The target is a bacterial PIN domain-containing protein.

Target sequence: MKYLLDTCVISEVIKPRADKNVISWVKNQNEESLYLSVLTFGEIEKGIEKSPDEARKRKLQLWVEEDLKKRFEGRIIPPLPAMESEREGW

Starting minibinder sequence: QEVTVRAEGLRLSSDDPAARARAKQALEAYLSGDSGWLPVRPRPDPDDDSPTVTRTALFAHDDVTYFAELRFDRNDLSRLLEAEVEPLN

All structures and binding effects described here are computed estimates, and only experiments could confirm them.

The S35T mutant ranked about level with the starting design, which remained the running best. In this binder loop, serine and threonine both only grazed target K27. The added methyl group found no new partner.

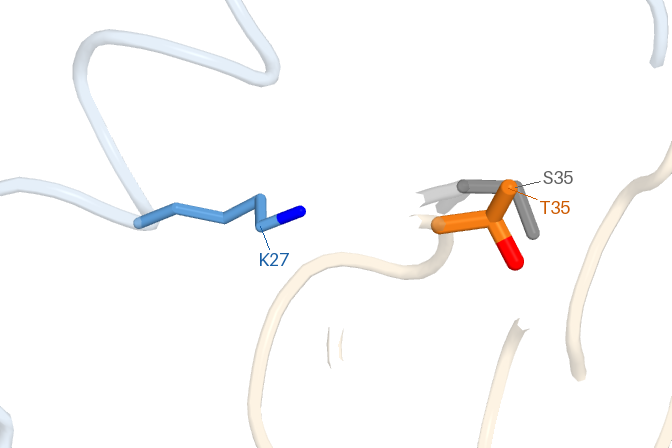
Binder mutation S35T beside target K27, with the old side chain in gray, the new one in orange and target residues in blue. Throughout, dashed lines are the polar contacts of just the one model drawn; only those that persist from model to model count as bonds in the text.

With L88Q, the modelled interaction became far weaker, and the mutation was dropped. The leucine, in a loop at the binder's C-terminus, had rested against R56, K59 and L60 of a target helix. The mutant could not be placed reliably on the target, so the glutamine's contacts are unknown. A polar amide is probably a poor substitute on a surface formed by a leucine and the hydrocarbon stems of two basic residues.

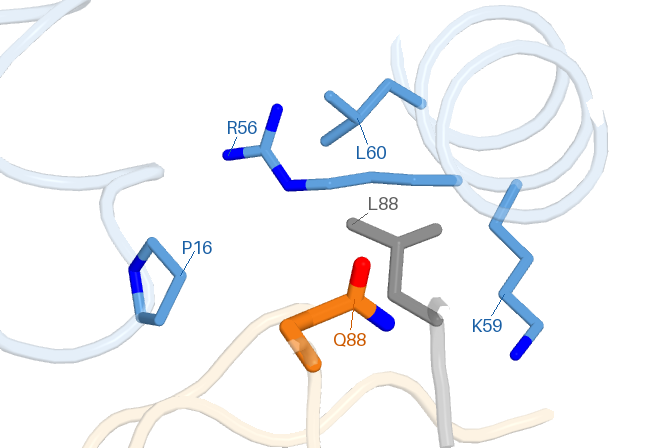
Binder mutation L88Q with target P16, R56, K59 and L60.

V64A had essentially no predicted effect and was not kept. Either side chain, on the binder's third strand, made only glancing contact with target P16. A backbone hydrogen bond from binder P87 to target K59 disappeared without evident cost.

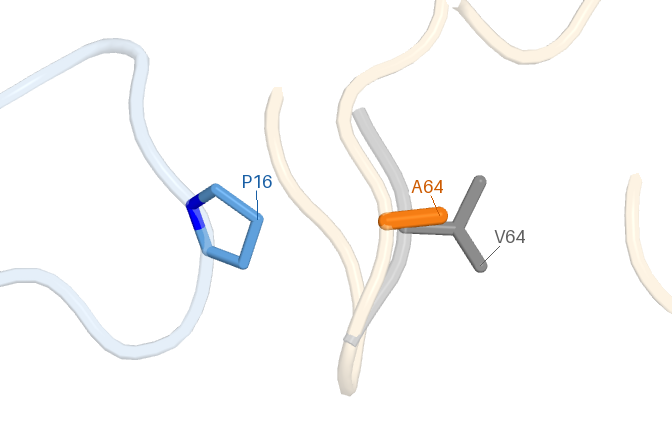
Binder mutation V64A near target P16.

The L58H mutant was predicted to bind far more weakly than the running best. On the binder's second strand, L58 had nestled against target I14 and W63. Histidine kept both neighbors and also reached target L60, but this put a polar ring among hydrophobic side chains, which likely made it costly to bury. Elsewhere, binder T65 and P87 lost hydrogen bonds and binder L88 lost touch with target L60. New contacts from binder G36 and T56 did not compensate.

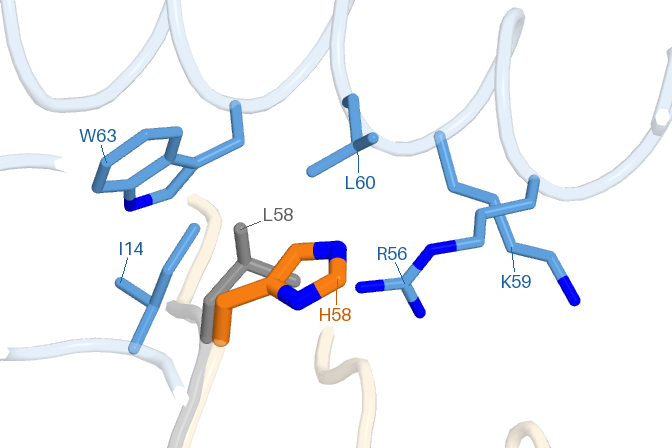
Binder mutation L58H among target I14, R56, K59, L60 and W63.

L38P strengthened the modelled interaction and became the running best. The leucine in this binder loop had lain against target V26 and E31 while its backbone formed a hydrogen bond to target R71. Proline gave up the side-chain contacts but kept the bond. Nearby, binder G36 gained a backbone-to-backbone hydrogen bond with target V13, and binder V40 settled against target D67 and R71, although binder T65 lost its bond to the backbone of target I14. Proline restricts the backbone, so it may have held the loop in a shape that suited the target.

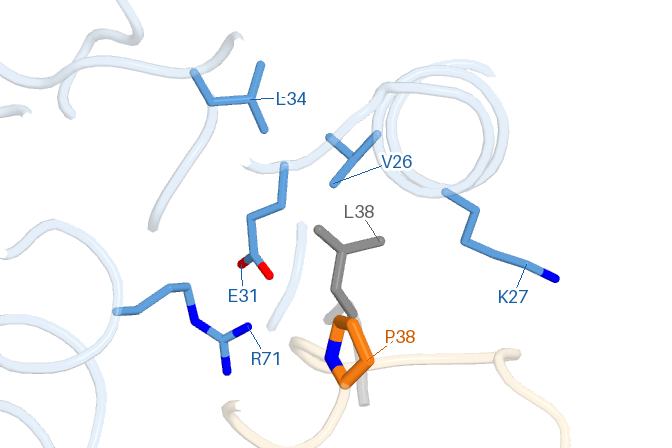
Binder mutation L38P with target V26, K27, E31, L34 and R71.

Adding L10I to the L38P design left the ranking about where it was, and it was not retained. Neither leucine nor isoleucine at this position on the binder's first strand made a lasting contact with the target.

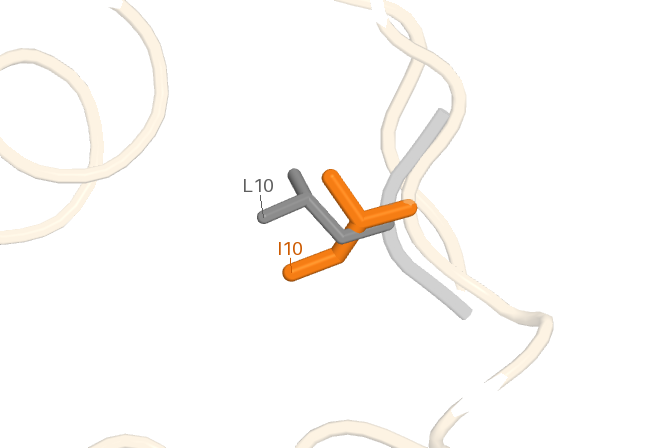
Binder mutation L10I, with no target residue close enough to be drawn.

The predicted effect of D63G was also neutral, so the running best stood. The binder's loop aspartate had formed a salt bridge with target R17, whereas glycine only brushed target P16 and R17. Binder G36 and V40 lost their recent contacts, while binder R55 met target K70 and binder T56 and T65 formed hydrogen bonds to the target backbone. Either the salt bridge was worth little or these gains offset the losses.

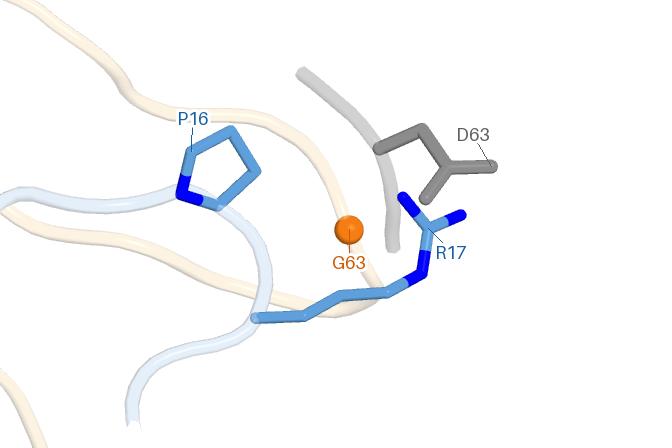
Binder mutation D63G near target P16 and R17.

D34W was computed to be unfavorable and was set aside. The aspartate in this binder loop had lightly touched target I23, and the tryptophan did no more than skim target K27. Binder T56 and T65 gained hydrogen bonds to the target backbone, so the contacts do not explain the decline. One possibility is that an acid suits the neighborhood of a lysine better than a large, mostly exposed ring does.

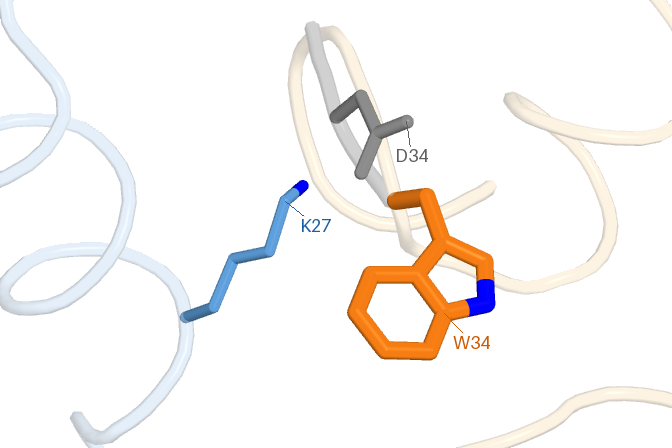
Binder mutation D34W beside target K27.

Predicted binding was about the same with P87W, which was not carried forward. This position on the binder's fourth strand bonded to target K59 through its backbone, and tryptophan did so just as proline had, adding no side-chain contact. Elsewhere, binder W37 gained a hydrogen bond to the backbone of target I10, and binder T56 traded target E66 for target W63.

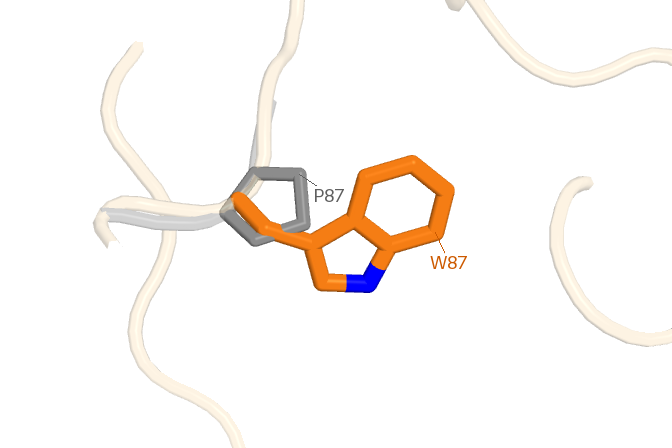
Binder mutation P87W, with no target residue near enough to be shown.

The E86L mutant ranked lower than the running best. Also on the fourth strand, the glutamate had lain along target K59 and formed a salt bridge with it. Leucine could not pair with the charge and hardly reached the lysine. A new contact between binder L58 and target L60 did not make up the difference, suggesting that this acid made a real contribution.

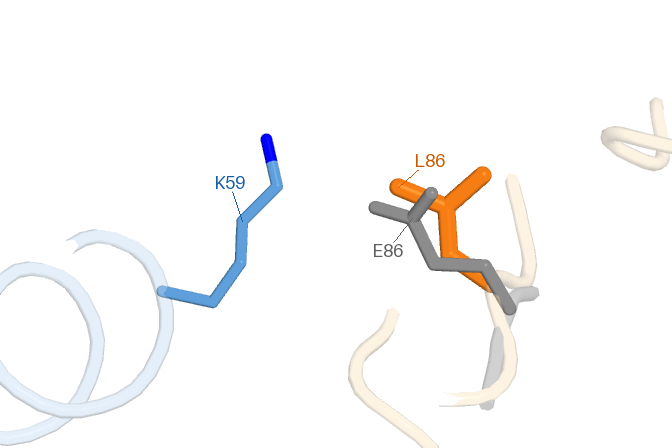
Binder mutation E86L next to target K59.

L58K had a strongly negative predicted effect. Like histidine before it, lysine kept the leucine's contacts with target I14 and W63 and added target L60, this time bringing a positive charge into the hydrophobic patch. Binder V40 lost target D67 and R71, and binder A60 lost target K15, although binder T56 and F67 gained contacts. Both replacements suggest that this site needs a nonpolar side chain, and that touching more residues cannot make up for mismatched chemistry.

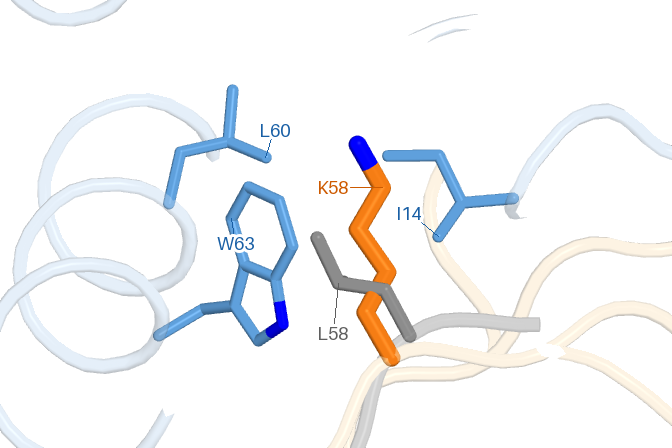
Binder mutation L58K against target I14, L60 and W63.

The modelled interaction weakened with W37K, and the mutation was discarded. The binder's loop tryptophan had occupied a largely hydrophobic site formed by target I10, V13, V26, R71 and F72. Lysine instead lay against target V26 and E31 and formed hydrogen bonds to the backbone of target V26, K27 and Q29. The binder's pose shifted, with new polar contacts from its D34, D62 and T65, but its G36 lost the bond to target V13 and its A60 left target P16. Vacating the hydrophobic site probably cost more than the polar contacts returned.

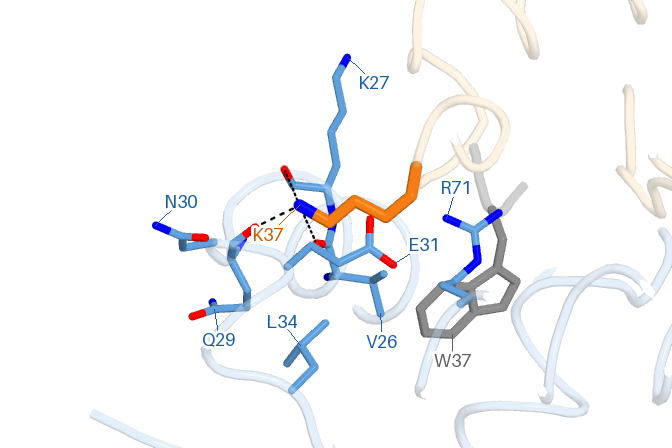
Binder mutation W37K, with the old binder laid onto the new pose, near target V26, K27, Q29, E31 and R71.

A57K ranked far below the running best. The alanine, on the binder's second strand, had only just reached target W63. Lysine formed a salt bridge with target D67, but its charge also came close to that of target R71. Binder G36, V40 and A60 lost contacts, while binder T56 and T65 gained others. Repulsion from the arginine and the bulk of the longer side chain may together have outweighed the salt bridge.

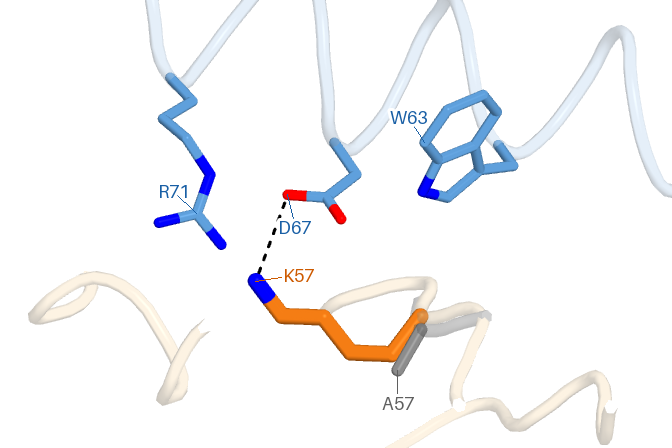
Binder mutation A57K with target W63, D67 and R71.

A57G, at the same position, was predicted to bind more weakly too, though the drop was smaller. Glycine made only marginal contact with target W63 and D67. Binder L88 came away from target R56 and L60, despite gains at binder D34, L58 and F67. Glycine tends to destabilize strands, so alanine may have stayed ahead by being small enough to fit while keeping the backbone better defined.

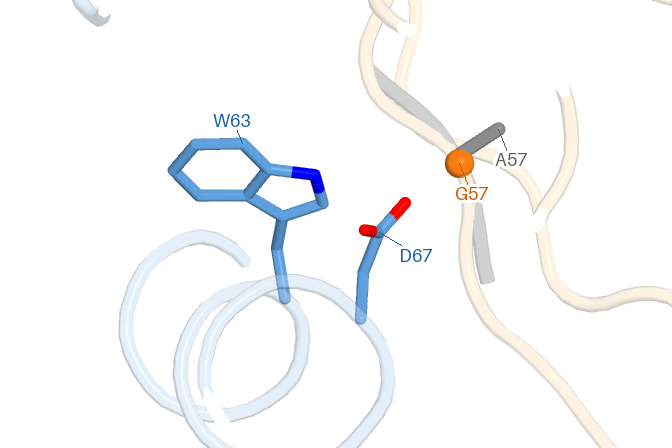
Binder mutation A57G near target W63 and D67.

D63E made no appreciable difference to predicted binding and was not adopted. The longer binder side chain preserved the salt bridge with target R17 and also lay against that residue. Together with the glycine result, this suggested a tolerant position.

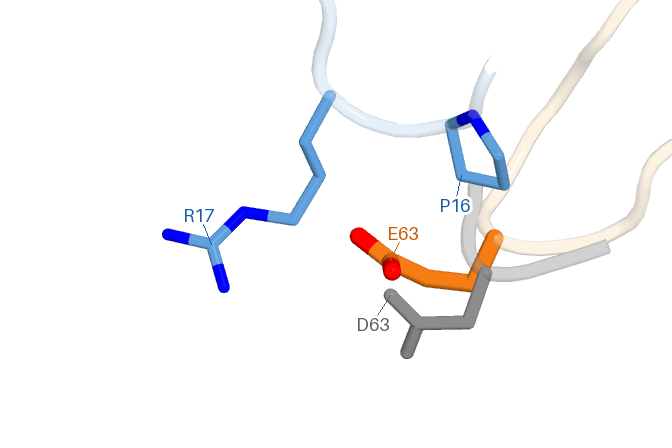
Binder mutation D63E beside target P16 and R17.

For A60M, the predicted effect was negative. The alanine on the binder's second strand had fitted against K15 and P16 in a target loop, whereas methionine reached along to target R17 and A18. Binder G36 and V40 lost their contacts, and binder W37, R55 and T56 made new ones. The larger side chain probably could not fit in the alanine's place and nudged the binder into a less suitable position.

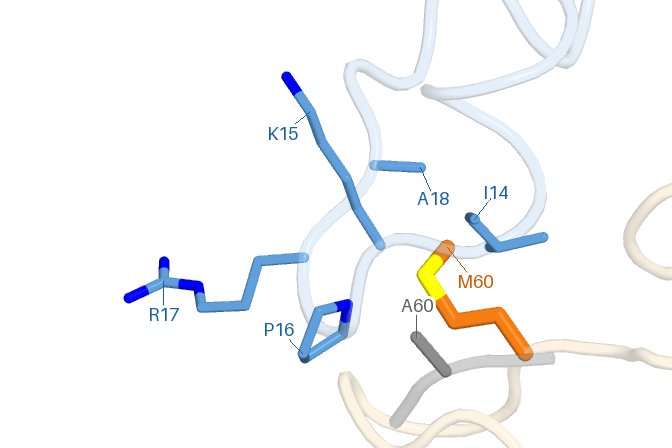
Binder mutation A60M along target I14, K15, P16, R17 and A18.

The S32W mutant ranked alongside the running best without replacing it. On the binder's first helix, tryptophan had the same faint contact with target K27 as serine, so its large ring went unused. Binder T56 gained contact with target W63, and binder V40 lost target D67.

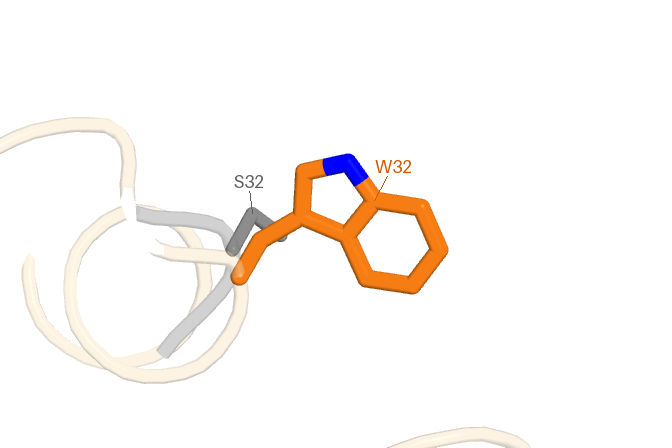
Binder mutation S32W, with no target residue within drawing range.

With W37L, the binder was predicted to bind more tightly, and this mutant became the running best. Of the tryptophan's partners, target I10, V13, V26, R71 and F72, leucine kept only V13 and R71. The surrounding binder residues engaged more closely, however: S32 formed a backbone hydrogen bond to target K27, D34 formed a salt bridge with the same lysine, and P38 came to rest on target V26. Binder V40 lost target D67 and R71, and binder A60 lost target K15. A smaller hydrophobic residue may have let the loop settle while still covering the site that lysine had abandoned.

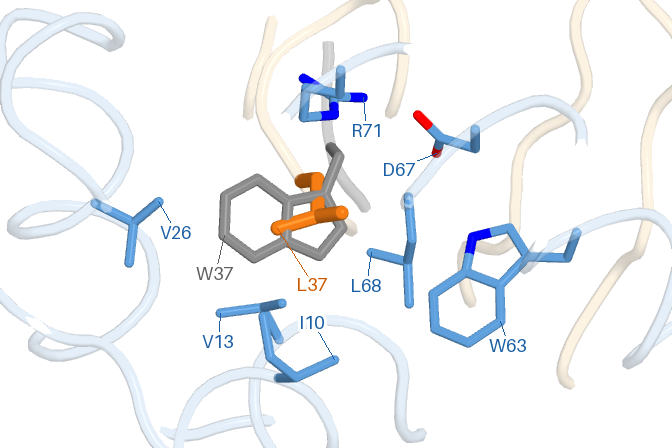
Binder mutation W37L with target I10, V13, V26, W63, D67, L68 and R71.

D63G, now on the W37L/L38P background, again left the modelled interaction about as strong as before and was not kept. The salt bridge to target R17 gave way to slight contact with target P16 and R17, and binder T65 regained its hydrogen bond to the backbone of target I14. The salt bridge thus appeared dispensable on both backgrounds.

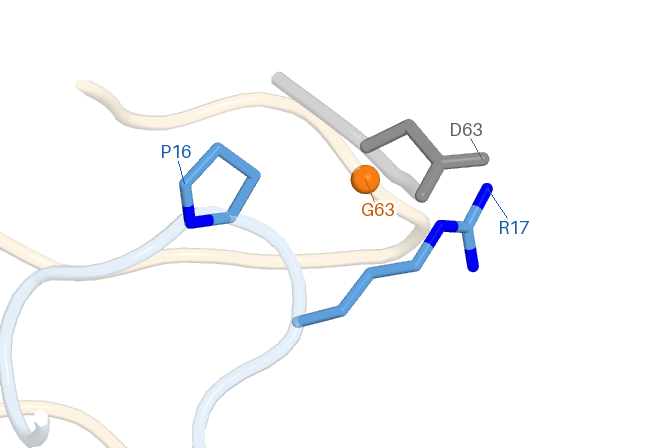
Binder mutation D63G on the W37L/L38P background, near target P16 and R17.

The best design overall was W37L/L38P. It ranked far higher than the starting design, and its interface was predicted with confidence.

Final sequence: QEVTVRAEGLRLSSDDPAARARAKQALEAYLSGDSGLPPVRPRPDPDDDSPTVTRTALFAHDDVTYFAELRFDRNDLSRLLEAEVEPLN

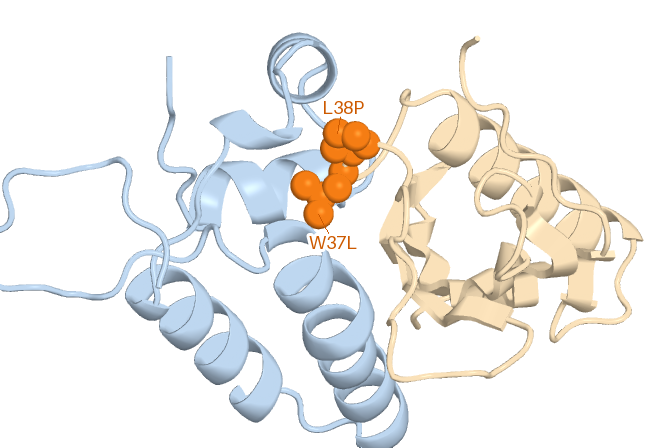
The final complex, with the target in pale blue, the binder in pale orange and the side chains that differ from the start as orange spheres.

Against this target, the predictions favored hydrophobic side chains at three binder positions: L58 against target I14, L60 and W63; L88 against target R56, K59 and L60; and residue 37 against target V13 and R71, where leucine outranked tryptophan. Every polar or charged replacement tried at these positions was computed to be unfavorable, most sharply at 58 and 88. Proline was preferred to leucine at binder 38, where it kept the backbone bond to target R71. Binder T56 and F67 also lined the target helix around L62 in the final model, but neither was mutated.

Among the binder's acids, the predictions supported keeping E86 opposite target K59 and D34 near target K27, while the salt bridge from D63 to target R17 was optional. They favored alanine at binder 57 and 60, with lysine near target R71, glycine at 57 and methionine at 60 all best avoided. The substitutions tried at binder 10, 32, 35, 64 and 87, whose side chains had little or no contact with the target, brought no predicted gain.